# Editing a minibinder against Echinococcus SS18

The target was the synovial sarcoma associated SS18 protein from Echinococcus.

Target sequence: MSWIIGTGEPPNKFTIGRIMDENDLLLDVINNKLAAGNFVDAASYQMVLQRNLVYLLGLSAQSKSPR

Starting binder, 80 residues: DSFIEKIKEWIKELEQIDNPEKAKSLVSDALDEVKDYVKENIGNEQIIELVEVIKSEIDSMSIEELISKLKFIAKVLEKQ

Predicted starting complex, target first:
């Protein structure tokens, strides 16, 4: 679970930047696990990445059409 | 490569399924075929373990998560 999403703080540009930095690190970890043949671990990190991406898409939808 | 196309077709089927139980049954059958393919053509036990772990988690997954897991497996197989 992303530590940034669980803070309860309102999202802002700084929060989005921190999630993007976390996603970069997740991609590196996933690639390292795949190269090592640790596919179960890679799948777990991929799920965290997916949750971060869904969260970011939700923020984009709120800013475009809050109605 | 032809097996990967088969996985892509399963993903397309999943995108049209609204019934979670149908989706879980489809994915359970698909994962059995993936396991057989890996045993016969690749022989990598770590991929077998991935498939078995995903299969054990099917009942707790949404259709979106099932699609994500099949896409992940396709990516793993492409690198073999």
């Amino acid at each position: 679970m992303s530590w940034i999403i669980g803070t309860g703080e309102p999202p802002n540009k700084f929060t989005i930047g921190r999630i993007m930095d976390e996603n970069d690190l997740l991609l590196d970890v996933i690639n390292n696990k795949l190269a090592a043949g640790n596919f179960v671990d890679a799948a777990s990190y991929q799920m965290v990445l997916q949750r971060n991406l869904v969260y970011l898409l939700g923020l984009s939808a709120q800013s475009k059409s809050p109605r | 490569d032809s097996f990967i196309e088969k996985i892509k077709e399963w993903i397309k089927e999943l995108e049209q399924i609204d019934n979670p139980e149908k989706a879980k049954s489809l994915v359970s059958d698909a994962l059995d075929e993936v396991k057989d393919y890996v045993k016969e053509n690749i022989g990598n036990e770590q991929i077998i373990e991935l498939v078995e772990v995903i299969k054990s988690e099917i009942d707790s997954m949404s259709i979106e998560e099932l699609i994500s897991k099949l896409k992940f497996i396709a990516k793993v197989l492409e690198k073999q």

All structures and binding outcomes here were predicted by computer, and none was measured.

## Ile47→Thr and Phe72→Asn

There was reason to expect that Ile47→Thr in the binder's helix 3, with Phe72→Asn in helix 4, made binding weaker. Both edits traded hydrophobic side chains for polar ones. The model could not place the binder reliably before or after, so no contacts explained the decline. The starting design remained the incumbent, the best so far and the base for the next edits.

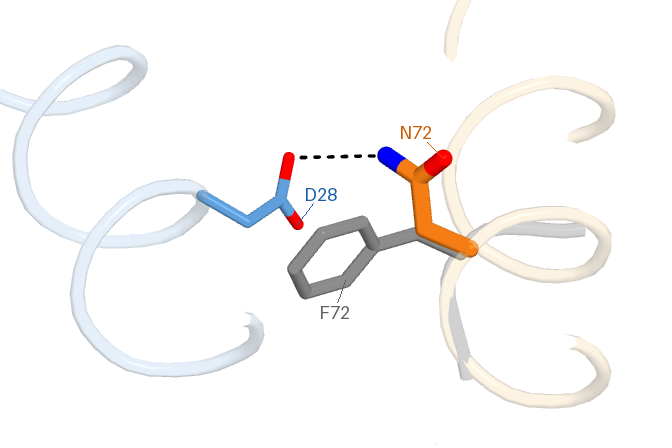
Phe72→Asn near target Asp28, with the old binder laid onto the new pose, the old side chain gray, the new one orange and the target blue. Throughout, dashed lines are the polar contacts of just the one model drawn; only those that persist from model to model count as bonds in the text.

## Val34→Ile, Ile47→Val and Lys79→Met

Next came Val34→Ile in helix 2, Ile47→Val in helix 3 and Lys79→Met in helix 4. Relative to the incumbent, predicted affinity rose, and all three were carried forward.

The binder now had a well-defined pose. Val47 rested against target Phe39 and Met79 against target Leu34, while Ile34 made no lasting contact. Uncharged methionine plausibly suited a leucine neighbor better than lysine did, though no edit could be credited alone.

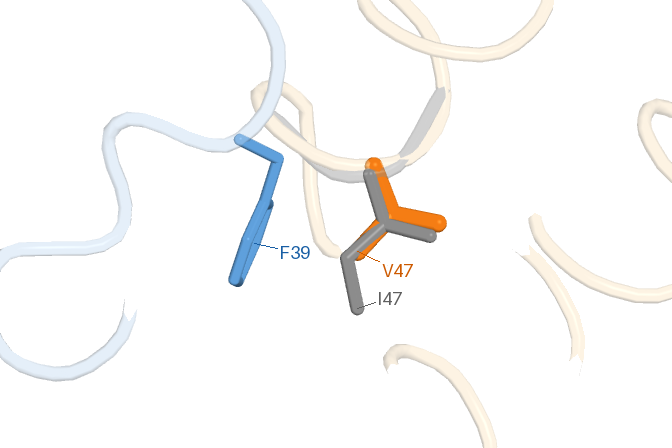
Ile47→Val beside target Phe39.

## Glu65→Ala and Phe72→Met

Calculations indicated that Glu65→Ala and Phe72→Met, both in helix 4, strongly disfavored complex formation. In the incumbent, Glu65 lay against target Met47, and Phe72 nestled among target Leu34, Ala42, Ala43 and Gln46. The variant had no dependable pose. Flexible methionine may have been a poor substitute for a broad, flat ring, but shortening Glu65 could also have mattered.

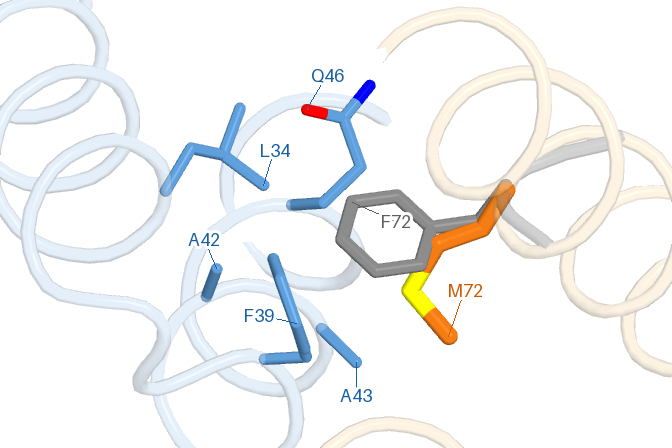
Phe72→Met laid onto the earlier pose, among target Leu34, Phe39, Ala42, Ala43 and Gln46.

## Leu50→Phe, Phe72→Leu and Lys75→Trp

When Leu50→Phe went into helix 3, with Phe72→Leu and Lys75→Trp in helix 4, predicted affinity fell sharply. Leu50 had packed against target Phe39 and Val40, and Lys75 had only grazed target Leu34. The model could no longer settle on a pose. Added bulk at 50 and 75 may have crowded the interface, while leucine may have underfilled the site Phe72 had occupied.

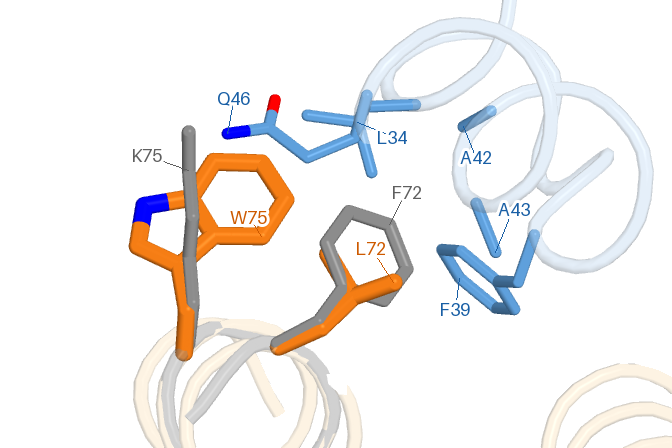
Phe72→Leu and Lys75→Trp laid onto the earlier pose, with target Leu34, Phe39, Ala42, Ala43 and Gln46.

## Gln46→Leu, Glu65→Met and Phe72→Tyr

Gln46→Leu in helix 3, with Glu65→Met and Phe72→Tyr in helix 4, was expected to make binding much weaker. Binder Gln46 had touched target Gly37 and Phe39 and hydrogen-bonded to the Gly37 backbone, a bond leucine's side chain cannot make. Tyrosine also brought a hydroxyl to Phe72's largely nonpolar site, and methionine removed the charge at 65. Any of these might explain why the pose became uncertain.

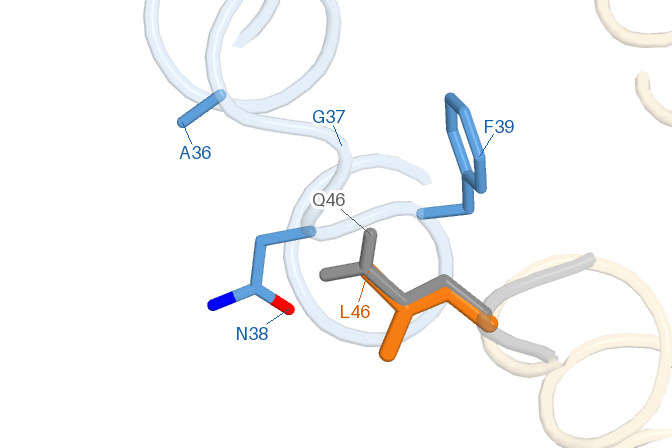
Gln46→Leu laid onto the earlier pose, near target Ala36, Gly37, Asn38 and Phe39.

## Asp59→Pro and Lys69→Asn

Consider Asp59→Pro, near the end of helix 3, and Lys69→Asn in helix 4. Modelled affinity was higher than the incumbent's, and this design took its place.

Position 59 had no persistent target contact either way. Lys69 had leaned on target Met47, which the shorter asparagine only brushed, while binder Ser68 gained contact with target Gln50. Helix 4 may have settled a little differently, but the contacts did not clearly explain the gain.

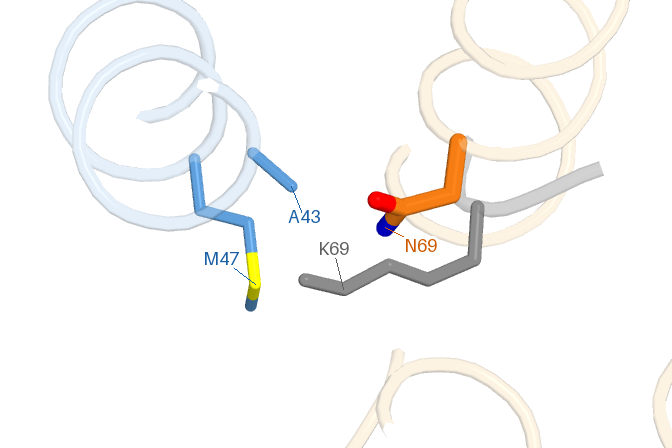
Lys69→Asn with target Ala43 and Met47.

## Asn44→Asp and Lys75→Asn

By calculation, Asn44→Asp in the loop before helix 3 and Lys75→Asn in helix 4 disfavored the complex. Residue 44 skimmed target Phe39 before and after, while residue 75 lost its light touch on target Leu34. A negative charge beside an aromatic ring may have been unwelcome, but such marginal contacts left the cause unclear.

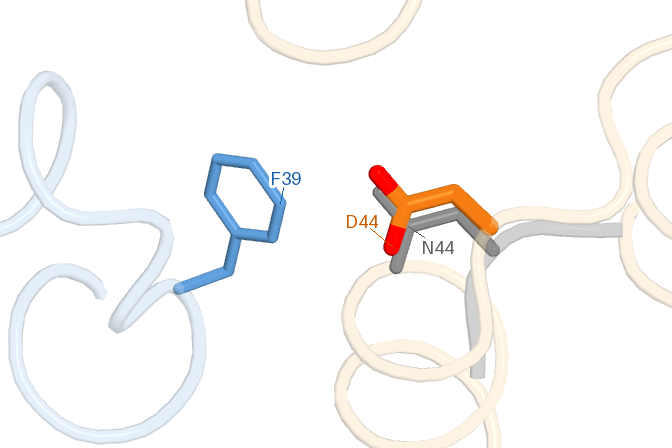
Asn44→Asp beside target Phe39.

## Glu49→Gln, Leu50→Pro and Val53→Met

With Glu49→Gln, Leu50→Pro and Val53→Met in helix 3, predicted affinity dropped steeply. All three original residues had packed against target Val40, and Leu50 against target Phe39 too. No reliable pose remained. Proline was the natural suspect, since it lacks the backbone hydrogen a mid-helix residue needs, although it was not tested alone.

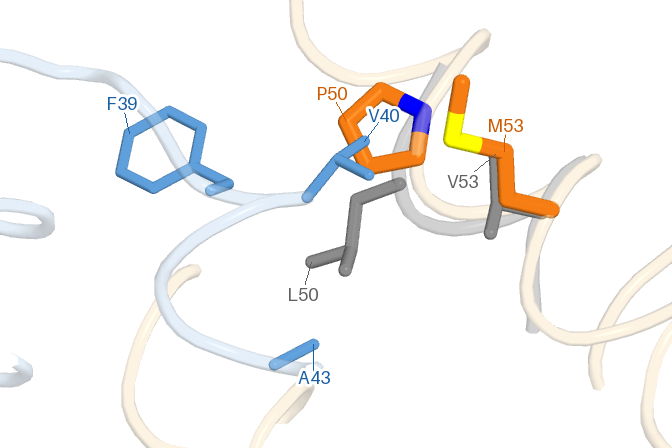
Leu50→Pro and Val53→Met laid onto the earlier pose, with target Phe39, Val40 and Ala43.

## Glu49→Tyr and Lys75→Leu

The expectation for Glu49→Tyr in helix 3 and Lys75→Leu in helix 4 was far weaker binding. Glu49 had lain against target Val40 and Lys75 had just reached target Leu34. Greasier side chains might seem suited to those neighbors, yet the model lost confidence in the pose, for reasons the old contacts did not reveal.

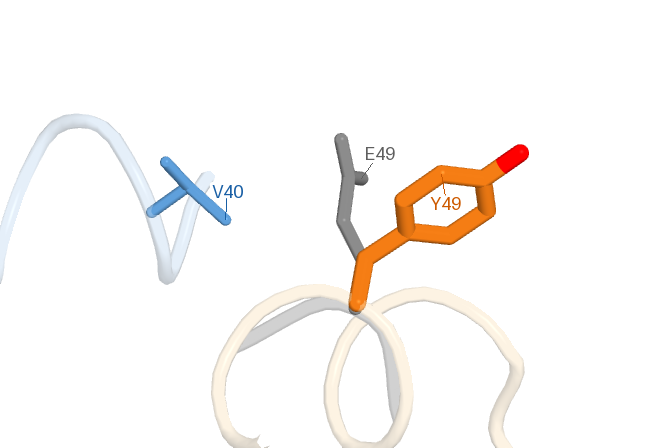
Glu49→Tyr laid onto the earlier pose, beside target Val40.

## Lys8→Glu and Asp18→Ser

Take Lys8→Glu in helix 1 and Asp18→Ser in the following loop. Predicted affinity was about the same as the incumbent's, and the edits were not kept. Neither position engaged the target steadily, before or after, which probably explains why even a charge reversal counted for so little.

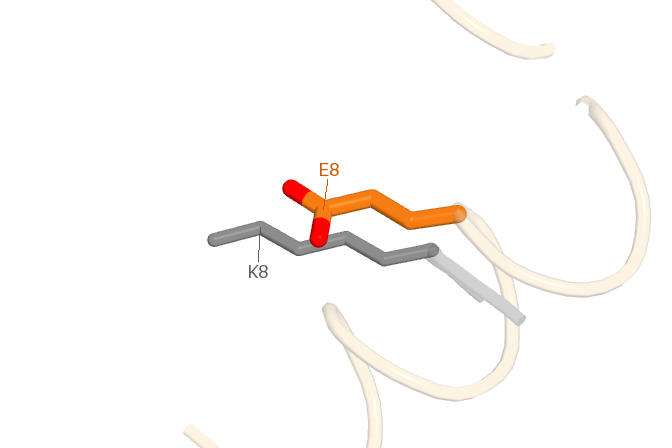
Lys8→Glu, with no target residue close enough to be drawn.

## Ile54→Leu, Glu64→Arg and Asn69→Leu

Calculations indicated that Ile54→Leu in helix 3, with Glu64→Arg and Asn69→Leu in helix 4, heavily disfavored binding. Leu54 picked up a faint contact with target Ala43. Arg64 packed against target Val54, whereas Glu64 had only brushed target Gln50, and residue 69 lost touch with target Met47. Arginine's positive charge may have sat badly near target Arg51, but the contacts alone did not account for so large a decline.

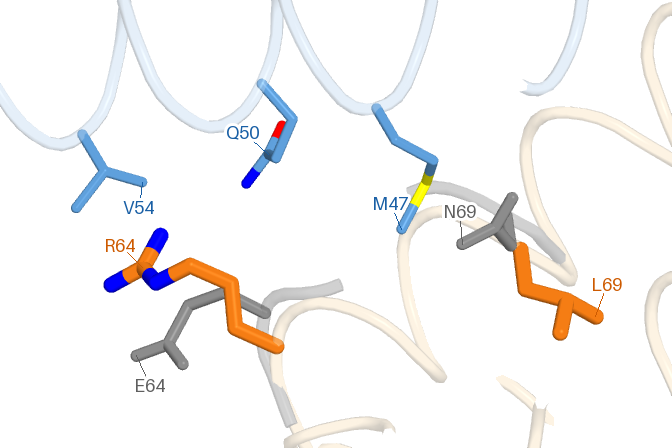
Glu64→Arg and Asn69→Leu with target Met47, Gln50 and Val54.

## Leu50→Phe, Glu57→Arg and Glu65→Ala

Putting Leu50→Phe and Glu57→Arg into helix 3 and Glu65→Ala into helix 4 sent predicted affinity far down. Glu57 had no regular target partner, but Glu65 by now formed a salt bridge with target Arg51 as well as touching target Met47. Alanine could not supply that bridge, and phenylalanine may again have been too large against target Phe39 and Val40. The variant could not be placed with confidence.

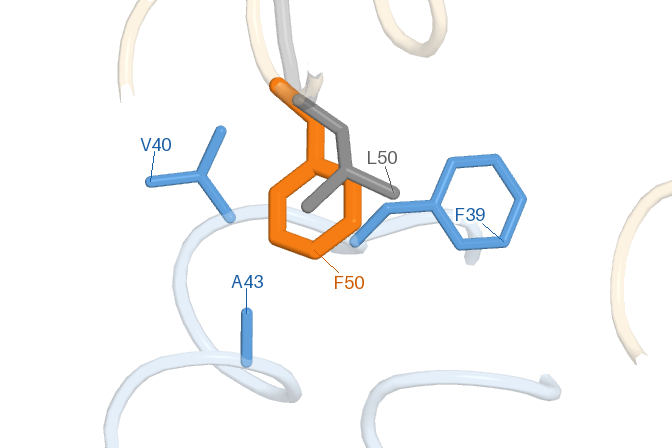
Leu50→Phe laid onto the earlier pose, with target Phe39, Val40 and Ala43.

## Leu50→Ala and Ser68→Gly

There were grounds to expect that Leu50→Ala in helix 3 and Ser68→Gly in helix 4 made binding stronger. This design became the incumbent.

Ala50 kept contact with target Phe39 but gave up target Val40, as did binder Val53. Gly68 only skimmed target Gln46 and Gln50, where serine had packed against the latter. Meanwhile binder Gln46 moved its hydrogen bonding from the backbone of target Gly37 to that of Phe39 and Val40, and packed against Val40. The smaller side chains may have let the binder reseat itself to make those bonds.

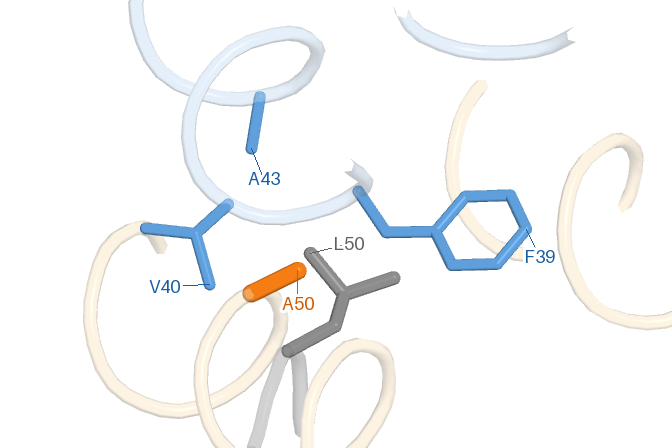
Leu50→Ala with target Phe39, Val40 and Ala43.

## Gln46→Phe and Glu65→Trp

Now consider Gln46→Phe in helix 3 and Glu65→Trp in helix 4. Modelled affinity fell far below the incumbent's. Phenylalanine could not reproduce the glutamine's hydrogen bonds to the backbone of target Phe39 and Val40. Tryptophan put a large ring where Glu65 had rested against polar target Gln50 and Arg51. Either mismatch could have left the binder without a convincing pose.

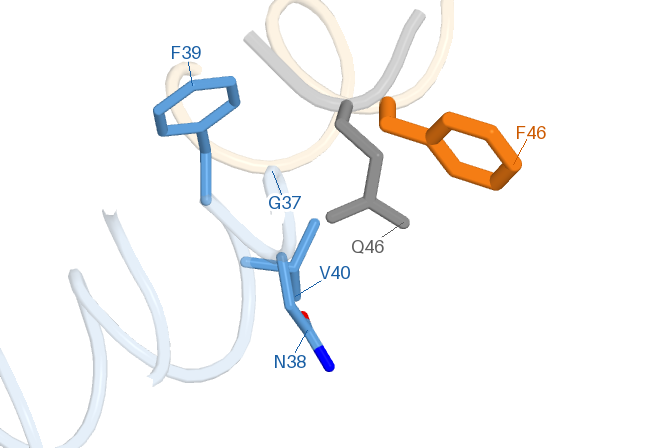
Gln46→Phe laid onto the earlier pose, near target Gly37, Asn38, Phe39 and Val40.

## Asn44→Phe and Glu65→Phe

In the calculations, Asn44→Phe in the loop and Glu65→Phe in helix 4 worked strongly against complex formation. Asn44 had been only in glancing contact with target Phe39, whereas Glu65 had packed against target Gln50 and Arg51. The pose again became unreliable, as it had with alanine, methionine and tryptophan at 65. That pattern suggested a need for glutamate, though every replacement came with other edits.

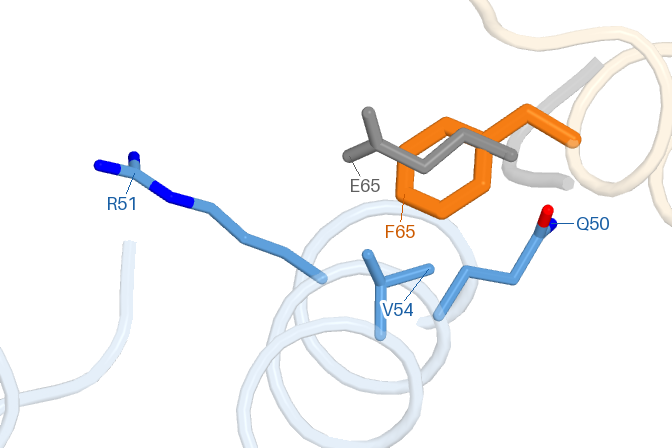
Glu65→Phe laid onto the earlier pose, with target Gln50, Arg51 and Val54.

## Glu57→Asn and Glu64→Leu

When Glu57→Asn went into helix 3 and Glu64→Leu into helix 4, predicted affinity rose, and both were carried forward. The partners stayed the same: residue 57 lay against target Met47 and residue 64 against target Val54. The gain therefore seemed to come from chemistry. Each edit removed a charge beside a hydrophobic side chain, and leucine offered valine a fully nonpolar surface.

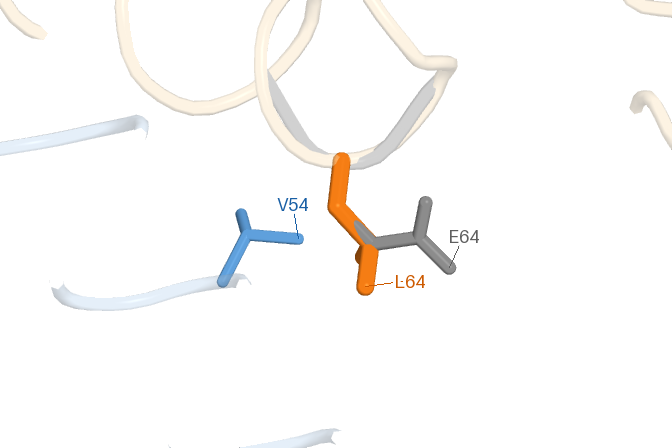
Glu64→Leu beside target Val54.

## Leu64→Phe, Lys75→His and Val76→Thr

Leu64→Phe, Lys75→His and Val76→Thr, all in helix 4, were expected to weaken binding greatly. Phe64 reached beyond target Val54 to Leu53 and Leu57, but binder Glu65 lost its packing against target Arg51, and binder Gln46 lost target Asn38. His75 still grazed target Leu34 but no longer Asn31, and Thr76 stayed against target Phe39. The larger ring may have nudged the binder out of place, and threonine's hydroxyl may have suited Phe39 poorly.

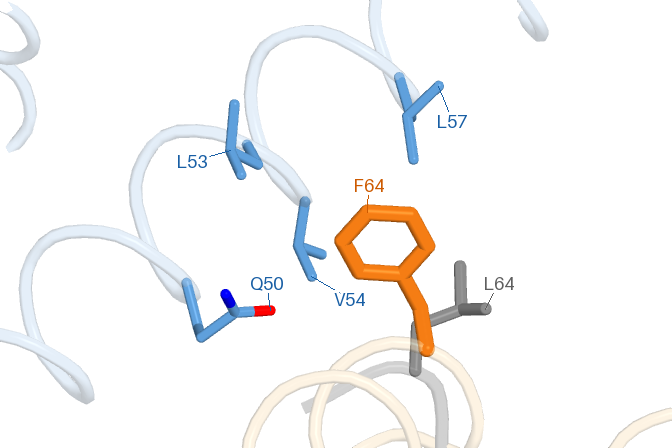
Leu64→Phe with target Gln50, Leu53, Val54 and Leu57.

## Asn44→Asp and Ala50→Tyr

Take Asn44→Asp in the loop with Ala50→Tyr in helix 3. Predicted affinity was much lower than the incumbent's, and no trustworthy pose emerged. Asn44 had lightly touched target Phe39, and Ala50 had packed against it. An earlier design had kept its pose with Asp44, so suspicion fell on tyrosine, which, like phenylalanine at 50, was probably too bulky.

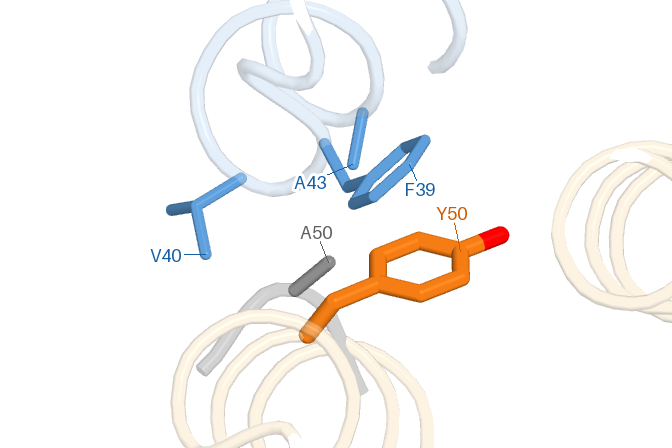
Ala50→Tyr laid onto the earlier pose, with target Phe39, Val40 and Ala43.

## The resulting binder

The best design carried Val34→Ile, Ile47→Val, Leu50→Ala, Glu57→Asn, Asp59→Pro, Glu64→Leu, Ser68→Gly, Lys69→Asn and Lys79→Met. It was predicted to bind far better than the start, with a confidently modelled interface.

Final sequence: DSFIEKIKEWIKELEQIDNPEKAKSLVSDALDEIKDYVKENIGNEQVIEAVEVIKSNIPSMSILELIGNLKFIAKVLEMQ

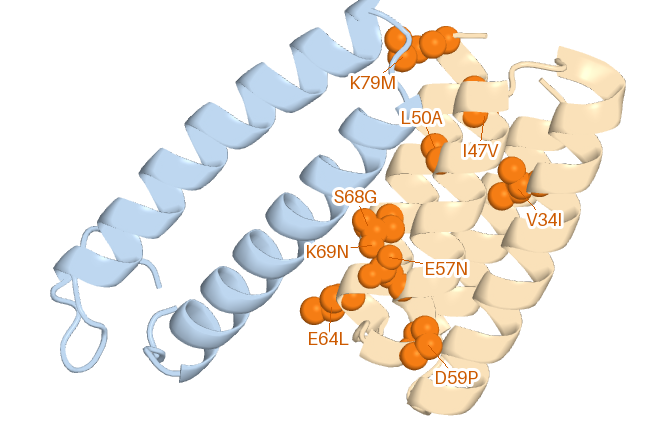
The whole final complex, with the target pale blue, the binder pale orange and side chains that differ from the start as orange spheres.

## What this target wants

The predictions favor a binder whose helices 3 and 4 cover the target from Leu34 to Val54. Since edits always came in groups, the preferences at single positions are inferences.

Around target Phe39, they favor modest nonpolar side chains: binder Val47, Ala50, Val76 and Met79, the last also reaching target Leu34. Binder Gln80 adds packing there. At binder position 72 they favor phenylalanine, set among target Leu34, Ala42, Ala43 and Gln46. Further along, uncharged Ile54, Asn57 and Met61 cover target Met47, and Leu64 meets target Val54.

Polar groups are favored where they have partners. Binder Gln46 hydrogen-bonds to the backbone of target Phe39 and Val40. Target Arg51 takes a salt bridge from Glu65 and a hydrogen bond from Ser60, while binder Asn69 lies against target Gln50.

The predictions argue against replacing binder Gln46, Glu65 or Phe72, and against an aromatic ring or proline at 50. More tentatively, they discourage charge or extra bulk at 64, aspartate at 44 and changes to Lys75. They favor a close fit with matched chemistry over simply adding hydrophobic bulk.